Q: The target is the Transcobalamin-like C-terminal domain-containing protein from Bacillaceae.

Target sequence: MKKWLFSFLVVLVMLTGCANDGEGASSEVTDPIDVDIIISLDNDAERLVDETLTVNDGANLLEVLTDEYDIEKTADGFIQSIEGHAQTSSAFWLFDVNGAPSEVGAGDVELSDGDDIHFDLHEYEG

Starting nanobody, numbered sequentially along the chain: QVQLQESGGGLVQAGGSLRLSCAKSGRGFSIFIMGWFRQAPGKEREFVAAIFWKGGSANYADSVKGRFTILRDKGMNTAYLQMNSLEPEDTAVYYCAAILQNDETKKLSLFWGQGTQVTVSS

Predicted complex (target, then binder):
């Protein structure tokens, strides 16, 4: 059983009384795109997540990750832990966008249809 | 041979300010991310601040946000950490860290400076 997250279906709610089809309400995903998310360890030796998400065009990557996964981060969006796996002084969560290392943090990435996002935690040797 | 040359540490009274510098030298690598970690006696090394080199996006540990500012000068291959409103709890060895990209292979590697002592007296 998954703890949760989809009690959100209740908010959908309203087959019942609420409202109505023509109300213009639908919604939360009004300009849908699909993005692929991979979250892995040790240079892709183990994948914790490998899925496609449907989100709004231009959605903020950090917000999407925070909504979908267990993220610990600083107040300005520097990710410190994903799914219970924390950075150290020599192992970091960095990520690629469409096969290239991101030159900005996740909070500065806007998503487009077909984006491939790959976070990996591994030791960096110098 | 890449080097990270650090400077700017020292002794300062609580409430005071210091500015650390870290200059990257050597050929064959480009700066991708530069920043600082710090290590107090008996504690693990912890993140302080980092800046993405191309766009200048900066990130901070919650314990220093609002008091510390990281800046870069791309022409000098140098990052600066302006540390204001220093507290005794900021006492540590501060280590410059850089993620550098090999210009030929494009691989990212981590490099460390030798560390500089910052001591904040009460």
């Amino acid at each position: 059983m998954k703890k949760w997250l989809f009690s959100f279906l209740v908010v959908l709610v309203m087959l019942t009384g609420c409202a109505n089809d023509g109300e213009g309400a639908s919604s939360e995903v009004t300009d849908p795109i699909d993005v692929d998310i991979i979250i892995s360890l040790d240079n892709d030796a183990e994948r914790l997540v490998d899925e496609t998400l449907t989100v709004n065009d231009g959605a903020n990557l950090l917000e999407v990750l925070t909504d979908e996964y267990d993220i610990e981060k600083t107040a300005d969006g520097f990710i410190q832990s994903i799914e219970g796996h924390a950075q150290t002084s020599s192992a970091f969560w960095l990520f690629d966008v469409n096969g290239a290392p991101s030159e900005v943090g996740a909070g500065d990435v806007e998503l487009s249809d077909g984006d491939d996002i790959h976070f990996d935690l591994h030791e960096y040797e110098g | 041979q890449v080097q990270l040359q650090e400077s700017g540490g020292g002794l300062v009274q609580a409430g005071g300010s210091l500015r650390l510098s870290c200059a990257k030298s050597g050929r064959g690598f480009s700066i991708f991310i530069m920043g600082w970690f710090r290590q107090a006696p008996g504690k693990e090394r912890e993140f302080v601040a980092a800046i993405f080199w191309k766009g200048g996006s900066a990130n901070y540990a919650d314990s220093v946000k609002g008091r510390f500012t990281i800046l870069r000068d791309k022409g000098m291959n140098t990052a600066y950490l302006q540390m204001n409103s220093l507290e005794p709890e900021d006492t540590a060895v501060y280590y410059c860290a850089a993620i550098l990209q090999n210009d030929e292979t494009k691989k990212l590697s981590l490099f460390w400076g030798q560390g500089t002592q910052v001591t904040v007296s009460s």

A: All structures and binding effects here are model predictions, so experiments might show something different.

Q: I'm tempted to drop the nanobody's lysine 106 to glycine substitution from the panel. Would that mean missing a better binder?

A: No, it is predicted to bind about the same. Neither residue at this CDR3 position makes steady contact with the target, so the starting design remains the baseline.

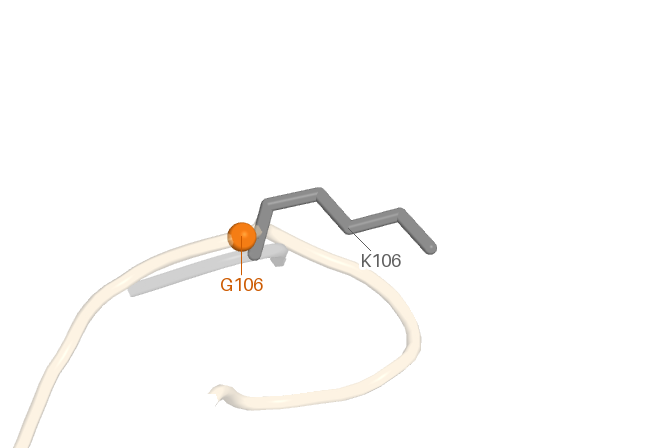
Lysine 106 to glycine, with no target residue near enough to draw; close-ups show the old side chain in gray, the new in orange and target residues in blue. Here and below, any dashes link polar atoms that lie close in one sampled model; some don't hold up in repeat predictions, and the text doesn't count them.

Q: Assume leucine 110 to threonine is introduced. Is binding predicted to drop?

A: Yes, sharply. Leu110 in CDR3 rests against the target's Ser90, Phe92 and Tyr124 and forms a backbone hydrogen bond with its Gly126. The variant has no reliable pose. Threonine is shorter and branches near the backbone, so it probably cannot cover that aromatic surface.

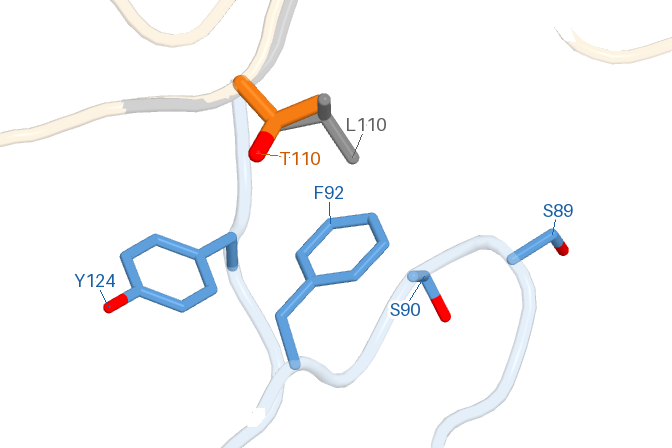
Leucine 110 to threonine, laid onto the baseline pose, with target Ser89, Ser90, Phe92 and Tyr124.

Q: Label phenylalanine 52 to serine plus alanine 58 to glycine as gain, loss or neutral.

A: A large predicted loss. In CDR2, Phe52 lies along the target's Glu103, Val104 and Gly105, while Ala58 only grazes its Asp76. The variant cannot be placed with confidence. Removing the ring is the likelier cause, though glycine could also loosen the loop.

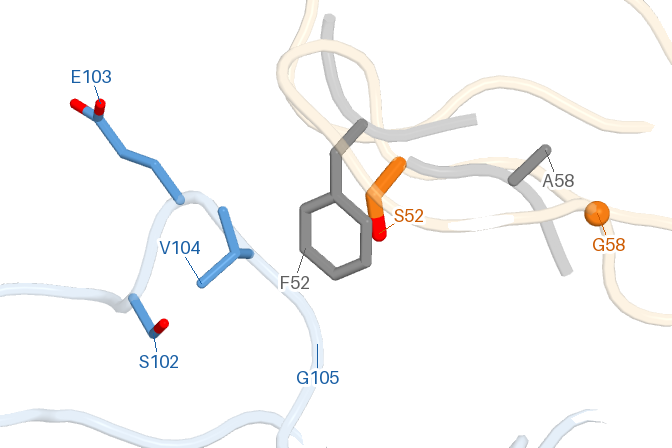
Phenylalanine 52 to serine and alanine 58 to glycine, with target Ser102, Glu103, Val104 and Gly105.

Q: Would I miss a better binder by dropping serine 57 to arginine with isoleucine 99 to valine?

A: No, predicted binding declines. Arg57 in CDR2 turns serine's hydrogen bond with target Asp108 into a salt bridge. But Ile99 in CDR3 contacts target Phe92 and Tyr124, whereas the smaller valine only brushes target Leu94. The nanobody's Phe52 and Asp62 also lose contact with target Glu103 and Thr74, respectively. The lost packing may outweigh the new charge pair.

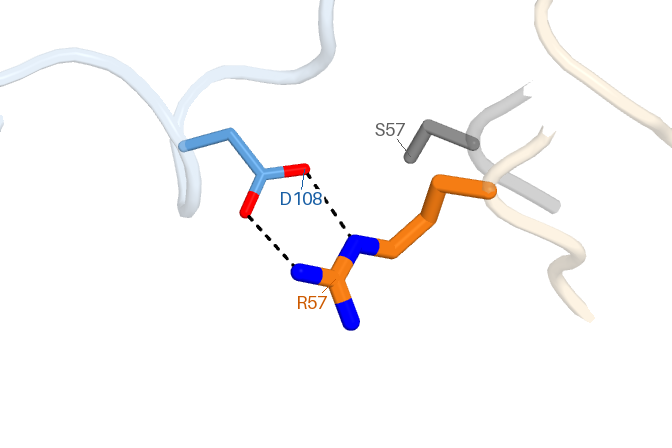
Serine 57 to arginine, with target Asp108.

Q: Suppose isoleucine 33 becomes methionine. Does predicted binding fall?

A: No, it stays level. Either hydrophobic side chain at this CDR1 position makes only glancing contact with target Leu94. The nanobody's Ile99 slips off target Tyr124 at no evident cost, and the baseline stands.

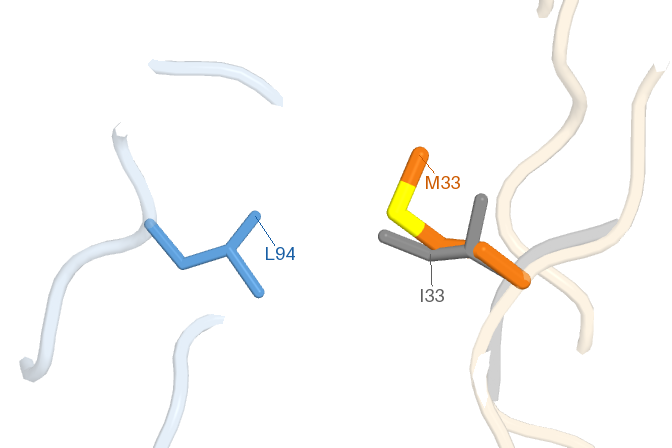
Isoleucine 33 to methionine, with target Leu94.

Q: Gain, loss or neutral for lysine 54 to serine with isoleucine 99 to leucine?

A: Neutral, as modelled, so neither is kept. In CDR2, Ser54 replaces lysine's salt bridge to target Glu103 with a hydrogen bond. Leu99 keeps target Tyr124 but loses Phe92, and the nanobody's Leu110 gains a backbone hydrogen bond with target Glu125. Leucine preserves isoleucine's hydrophobic bulk, which may be enough.

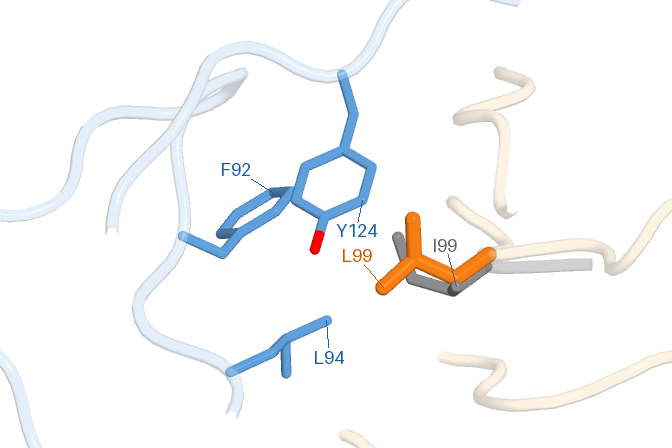
Isoleucine 99 to leucine, with target Phe92, Leu94 and Tyr124.

Q: I'm inclined to leave out leucine 110 to valine. Am I passing up a better binder?

A: No, it is expected to bind more weakly. Valine retains target Tyr124 but loses Ser90, Phe92 and the Gly126 hydrogen bond. Other contacts reshuffle, with the nanobody's Trp112 reaching target Phe92 and its Ile99 moving from Phe92 to Leu94. Valine resembles threonine in shape, so being hydrophobic apparently cannot make up for short reach.

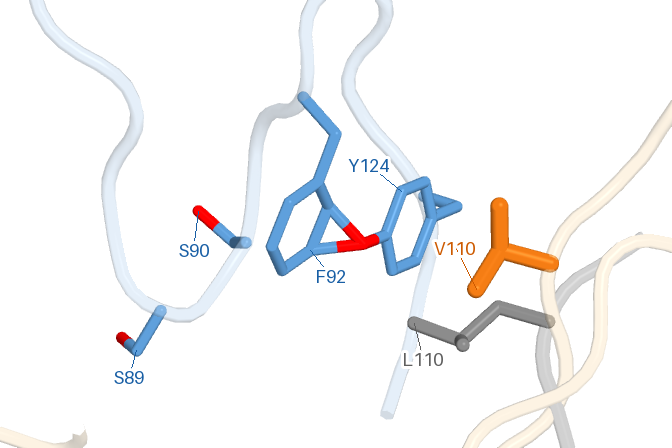
Leucine 110 to valine, with target Ser89, Ser90, Phe92 and Tyr124.

Q: Assume isoleucine 99 to glutamate. Is binding predicted to drop?

A: Yes, steeply, and no dependable pose emerges. The substitution puts a negative charge where isoleucine meets the rings of target Phe92 and Tyr124. Burying that charge is probably costly, especially against an already acidic target.

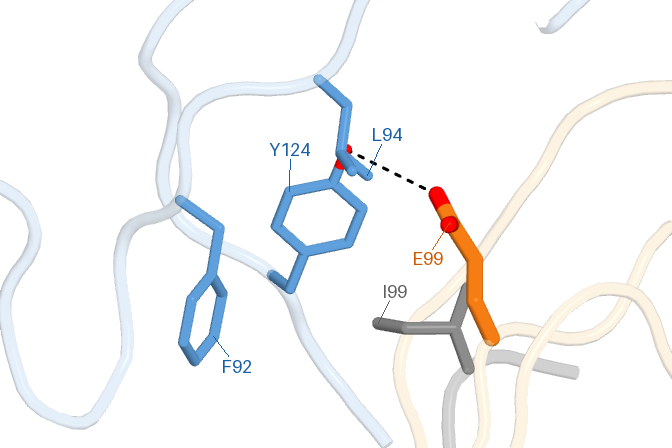
Isoleucine 99 to glutamate, with target Phe92, Leu94 and Tyr124.

Q: How would you label phenylalanine 52 to valine with alanine 58 to arginine?

A: A large predicted loss, with no trustworthy pose. Valine offers much less surface than phenylalanine to the target's Glu103 to Gly105 stretch, and arginine adds bulk where alanine skims target Asp76. Both designs lacking Phe52 fare badly, which suggests the ring matters, but both also alter position 58.

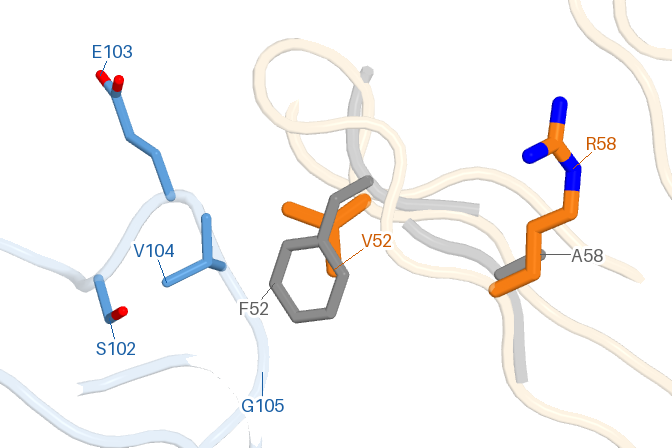
Phenylalanine 52 to valine and alanine 58 to arginine, with target Ser102, Glu103, Val104 and Gly105.

Q: If I drop leucine 108 to arginine, do I miss a better binder?

A: No, predicted binding is about the same, and the baseline stays. The nanobody's Leu108, in CDR3, touches target Pro101 and Tyr124, while arginine keeps only Pro101. Possibly offsetting that, the nanobody's Ile33 settles against target Leu94, and its Ser57 contacts target Val104 and hydrogen-bonds to the Gly105 backbone.

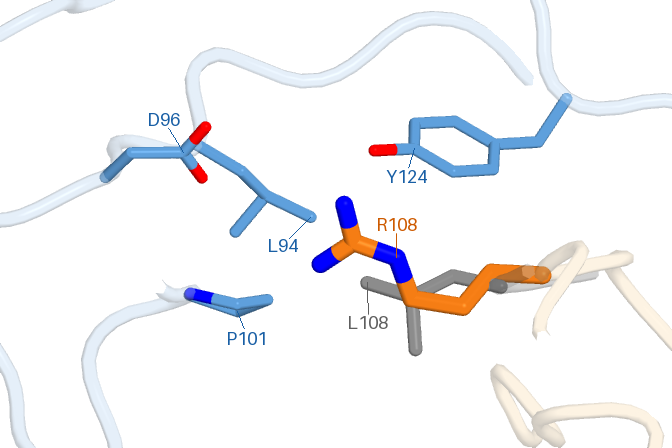
Leucine 108 to arginine, with target Leu94, Asp96, Pro101 and Tyr124.

Q: Take asparagine 59 to arginine with leucine 110 to isoleucine. Is a drop in binding predicted?

A: Yes, a large one. Arg59 in CDR2 gives up asparagine's contact with target Phe78 for a hydrogen bond to the Asp76 backbone and a salt bridge with target Asp108. Ile110 keeps leucine's contacts except target Ser90. However, the pose shifts, and the nanobody's Ile99 loses both target Phe92 and Tyr124. Either substitution could be responsible, and the new polar contacts evidently do not compensate.

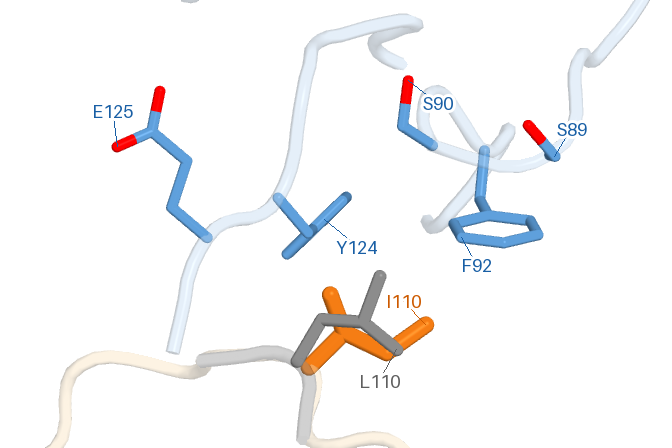
Leucine 110 to isoleucine, with target Ser89, Ser90, Phe92, Tyr124 and Glu125.

Q: Is serine 57 to isoleucine a gain, a loss or neutral?

A: A predicted loss. Serine hydrogen-bonds to target Asp108, whereas isoleucine has no hydroxyl and only skirts target Val104 and Asp108. Together with the arginine design, this suggests the site prefers something both small and polar.

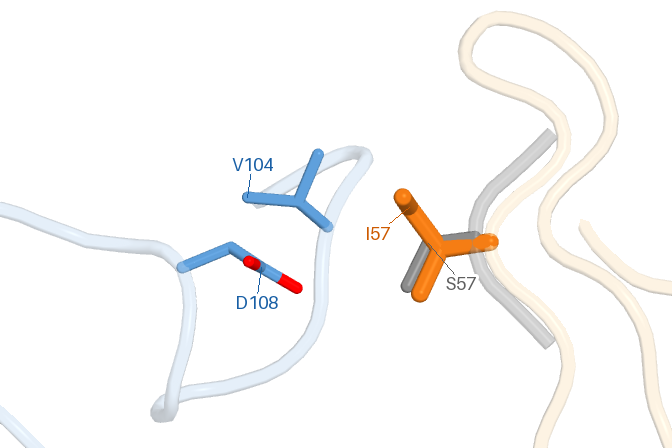
Serine 57 to isoleucine, with target Val104 and Asp108.

Q: I'm tempted to skip isoleucine 33 to proline with leucine 110 to isoleucine. Would that cost me a better binder?

A: No, predicted binding falls heavily, and the pose is uncertain. Ile33 has little contact with target Leu94 to lose, but proline could distort the CDR1 backbone. Isoleucine at 110 branches early, like valine and threonine, and may sit poorly against target Phe92 and Tyr124. The two effects cannot be separated.

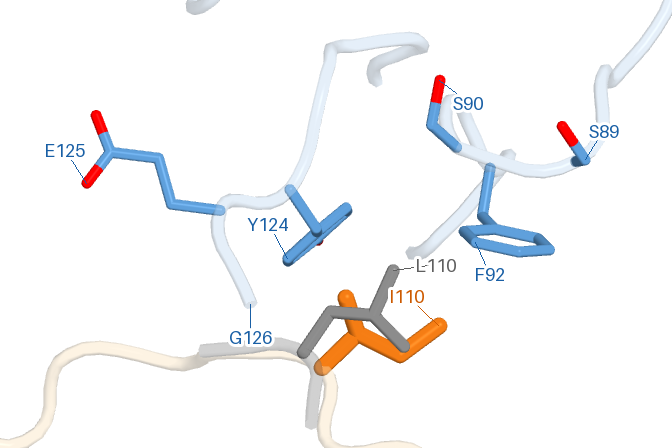
Leucine 110 to isoleucine, with target Ser89, Ser90, Phe92, Tyr124, Glu125 and Gly126.

Q: Assume leucine 108 to glutamine is introduced. Is binding predicted to drop?

A: No, it is predicted to rise, and this design becomes the baseline. Glutamine keeps target Tyr124 and releases Pro101. The nanobody's Gly55 gains a backbone hydrogen bond with target Glu103, while its Ile33 and Ser57 pack against target Leu94 and Val104, respectively. The other loops may seat more closely, but arginine brings similar gains without benefit, so the contacts only partly explain the result.

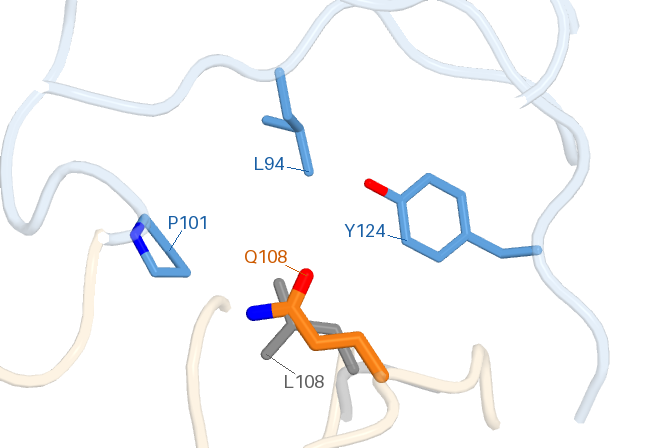
Leucine 108 to glutamine, with target Leu94, Pro101 and Tyr124.

Q: Label phenylalanine 32 to tyrosine as gain, loss or neutral.

A: A predicted gain, so it joins Gln108 in the baseline. Phe32 in CDR1 rests on target Pro101 and Ser102. Tyrosine keeps the ring against Pro101 and adds a hydrogen bond to the Ser102 backbone. Its hydroxyl probably supplies a polar partner while preserving the fit.

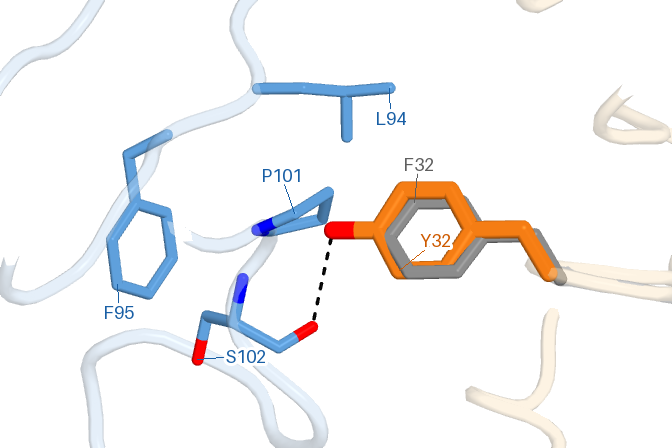
Phenylalanine 32 to tyrosine, with target Leu94, Phe95, Pro101 and Ser102.

Q: Would dropping glycine 55 to tyrosine with isoleucine 99 to alanine mean missing a better binder?

A: No, it is predicted to bind far more weakly, with no convincing pose. Gly55 in CDR2 bonds backbone to backbone with target Glu103, and a bulky ring may disturb that close approach. Alanine is probably too small to reach target Phe92 and Tyr124 as Ile99 does. Either could account for the decline.

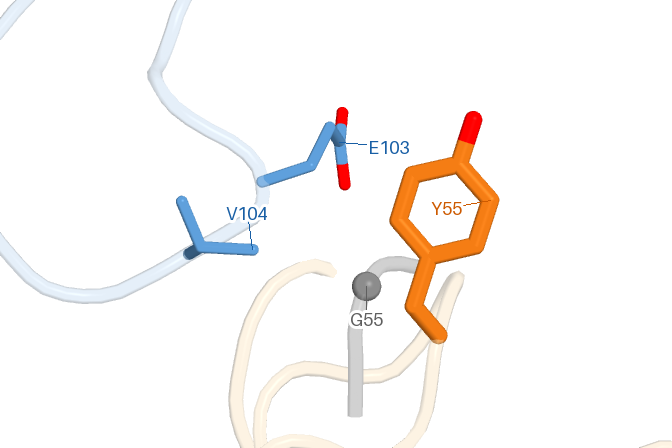
Glycine 55 to tyrosine, with target Glu103 and Val104.

Q: Suppose lysine 54 becomes threonine and leucine 110 becomes asparagine. Does predicted binding fall?

A: Yes, by a lot. Thr54 still touches target Glu103 but loses the salt bridge. Asn110 holds target Tyr124 while losing Ser90 and Phe92, and its backbone hydrogen bond moves from target Glu125, leucine's partner in this baseline, to Gly126. Since the Ser54 design tolerates losing that salt bridge, the short, polar asparagine is the likelier cause.

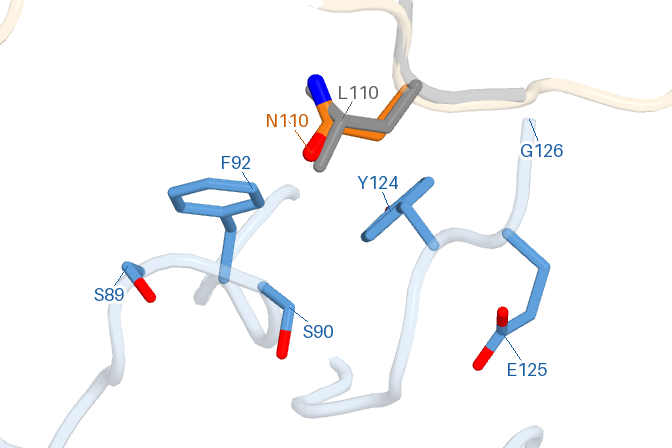
Leucine 110 to asparagine, with target Ser89, Ser90, Phe92, Tyr124, Glu125 and Gly126.

Q: Gain, loss or neutral for asparagine 59 to phenylalanine with leucine 110 to glutamine?

A: A predicted gain, and both are carried forward. Asn59 contacts only target Phe78, whereas phenylalanine spreads across Asp76, Gly77, Phe78 and Gly105. Gln110 loses target Ser90 but keeps Phe92 and Tyr124, hydrogen-bonds to the Ser89 backbone, and moves its own backbone bond from Glu125 to Gly126. One carbon longer than asparagine, it seems able to cover the rings and still reach a polar partner. Neither substitution appears alone, so the credit cannot be divided.

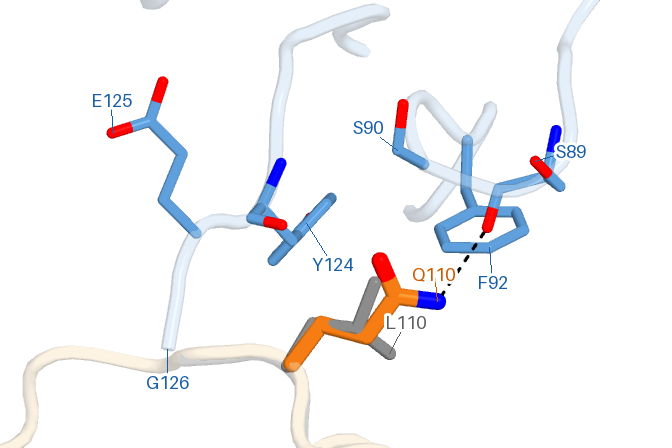
Leucine 110 to glutamine, with target Ser89, Ser90, Phe92, Tyr124, Glu125 and Gly126.

Q: Which design is best overall?

A: That last one, carrying Tyr32, Phe59, Gln108 and Gln110. It is predicted to bind far better than the starting nanobody, with a confidently modelled interface.

Final sequence: QVQLQESGGGLVQAGGSLRLSCAKSGRGFSIYIMGWFRQAPGKEREFVAAIFWKGGSAFYADSVKGRFTILRDKGMNTAYLQMNSLEPEDTAVYYCAAILQNDETKKQSQFWGQGTQVTVSS

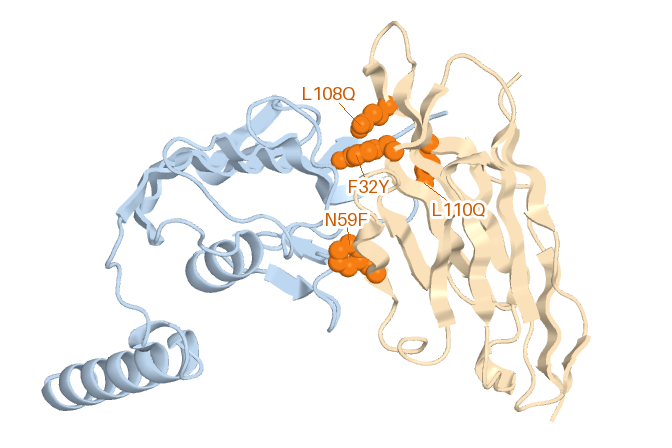
The final complex, with the target in pale blue, the nanobody in pale orange and the side chains that differ from the start as orange spheres.

Q: What does this target want from a binder?

A: The predictions favor covering the target's Phe92 and Tyr124 with two CDR3 side chains. Position 99 suits a sizeable hydrophobic residue, isoleucine or perhaps leucine. Position 110 suits leucine or, at least alongside Phe59, glutamine, both of which reach outward without branching at the first side-chain carbon. Nearby, the nanobody's Gln108 is favored over leucine or arginine.

Along the target's Pro101 to Gly105 loop, the favored nanobody has aromatic rings at 32 and 52, with tyrosine adding a hydrogen bond, and glycine at 55. Its small, polar Ser57 meets target Asp108, and its Phe59 joins framework Phe47 against target Phe78. Framework Phe37 and Trp112 support the interface at target Ser89.

The predictions argue against a negative charge or small residue at 99, short or early-branching residues at 110, bulk at 57 and, less certainly, removing the ring at 52. Although the target is acidic, neither design that adds a salt bridge to its Asp108 improves predicted binding, and both lose packing elsewhere.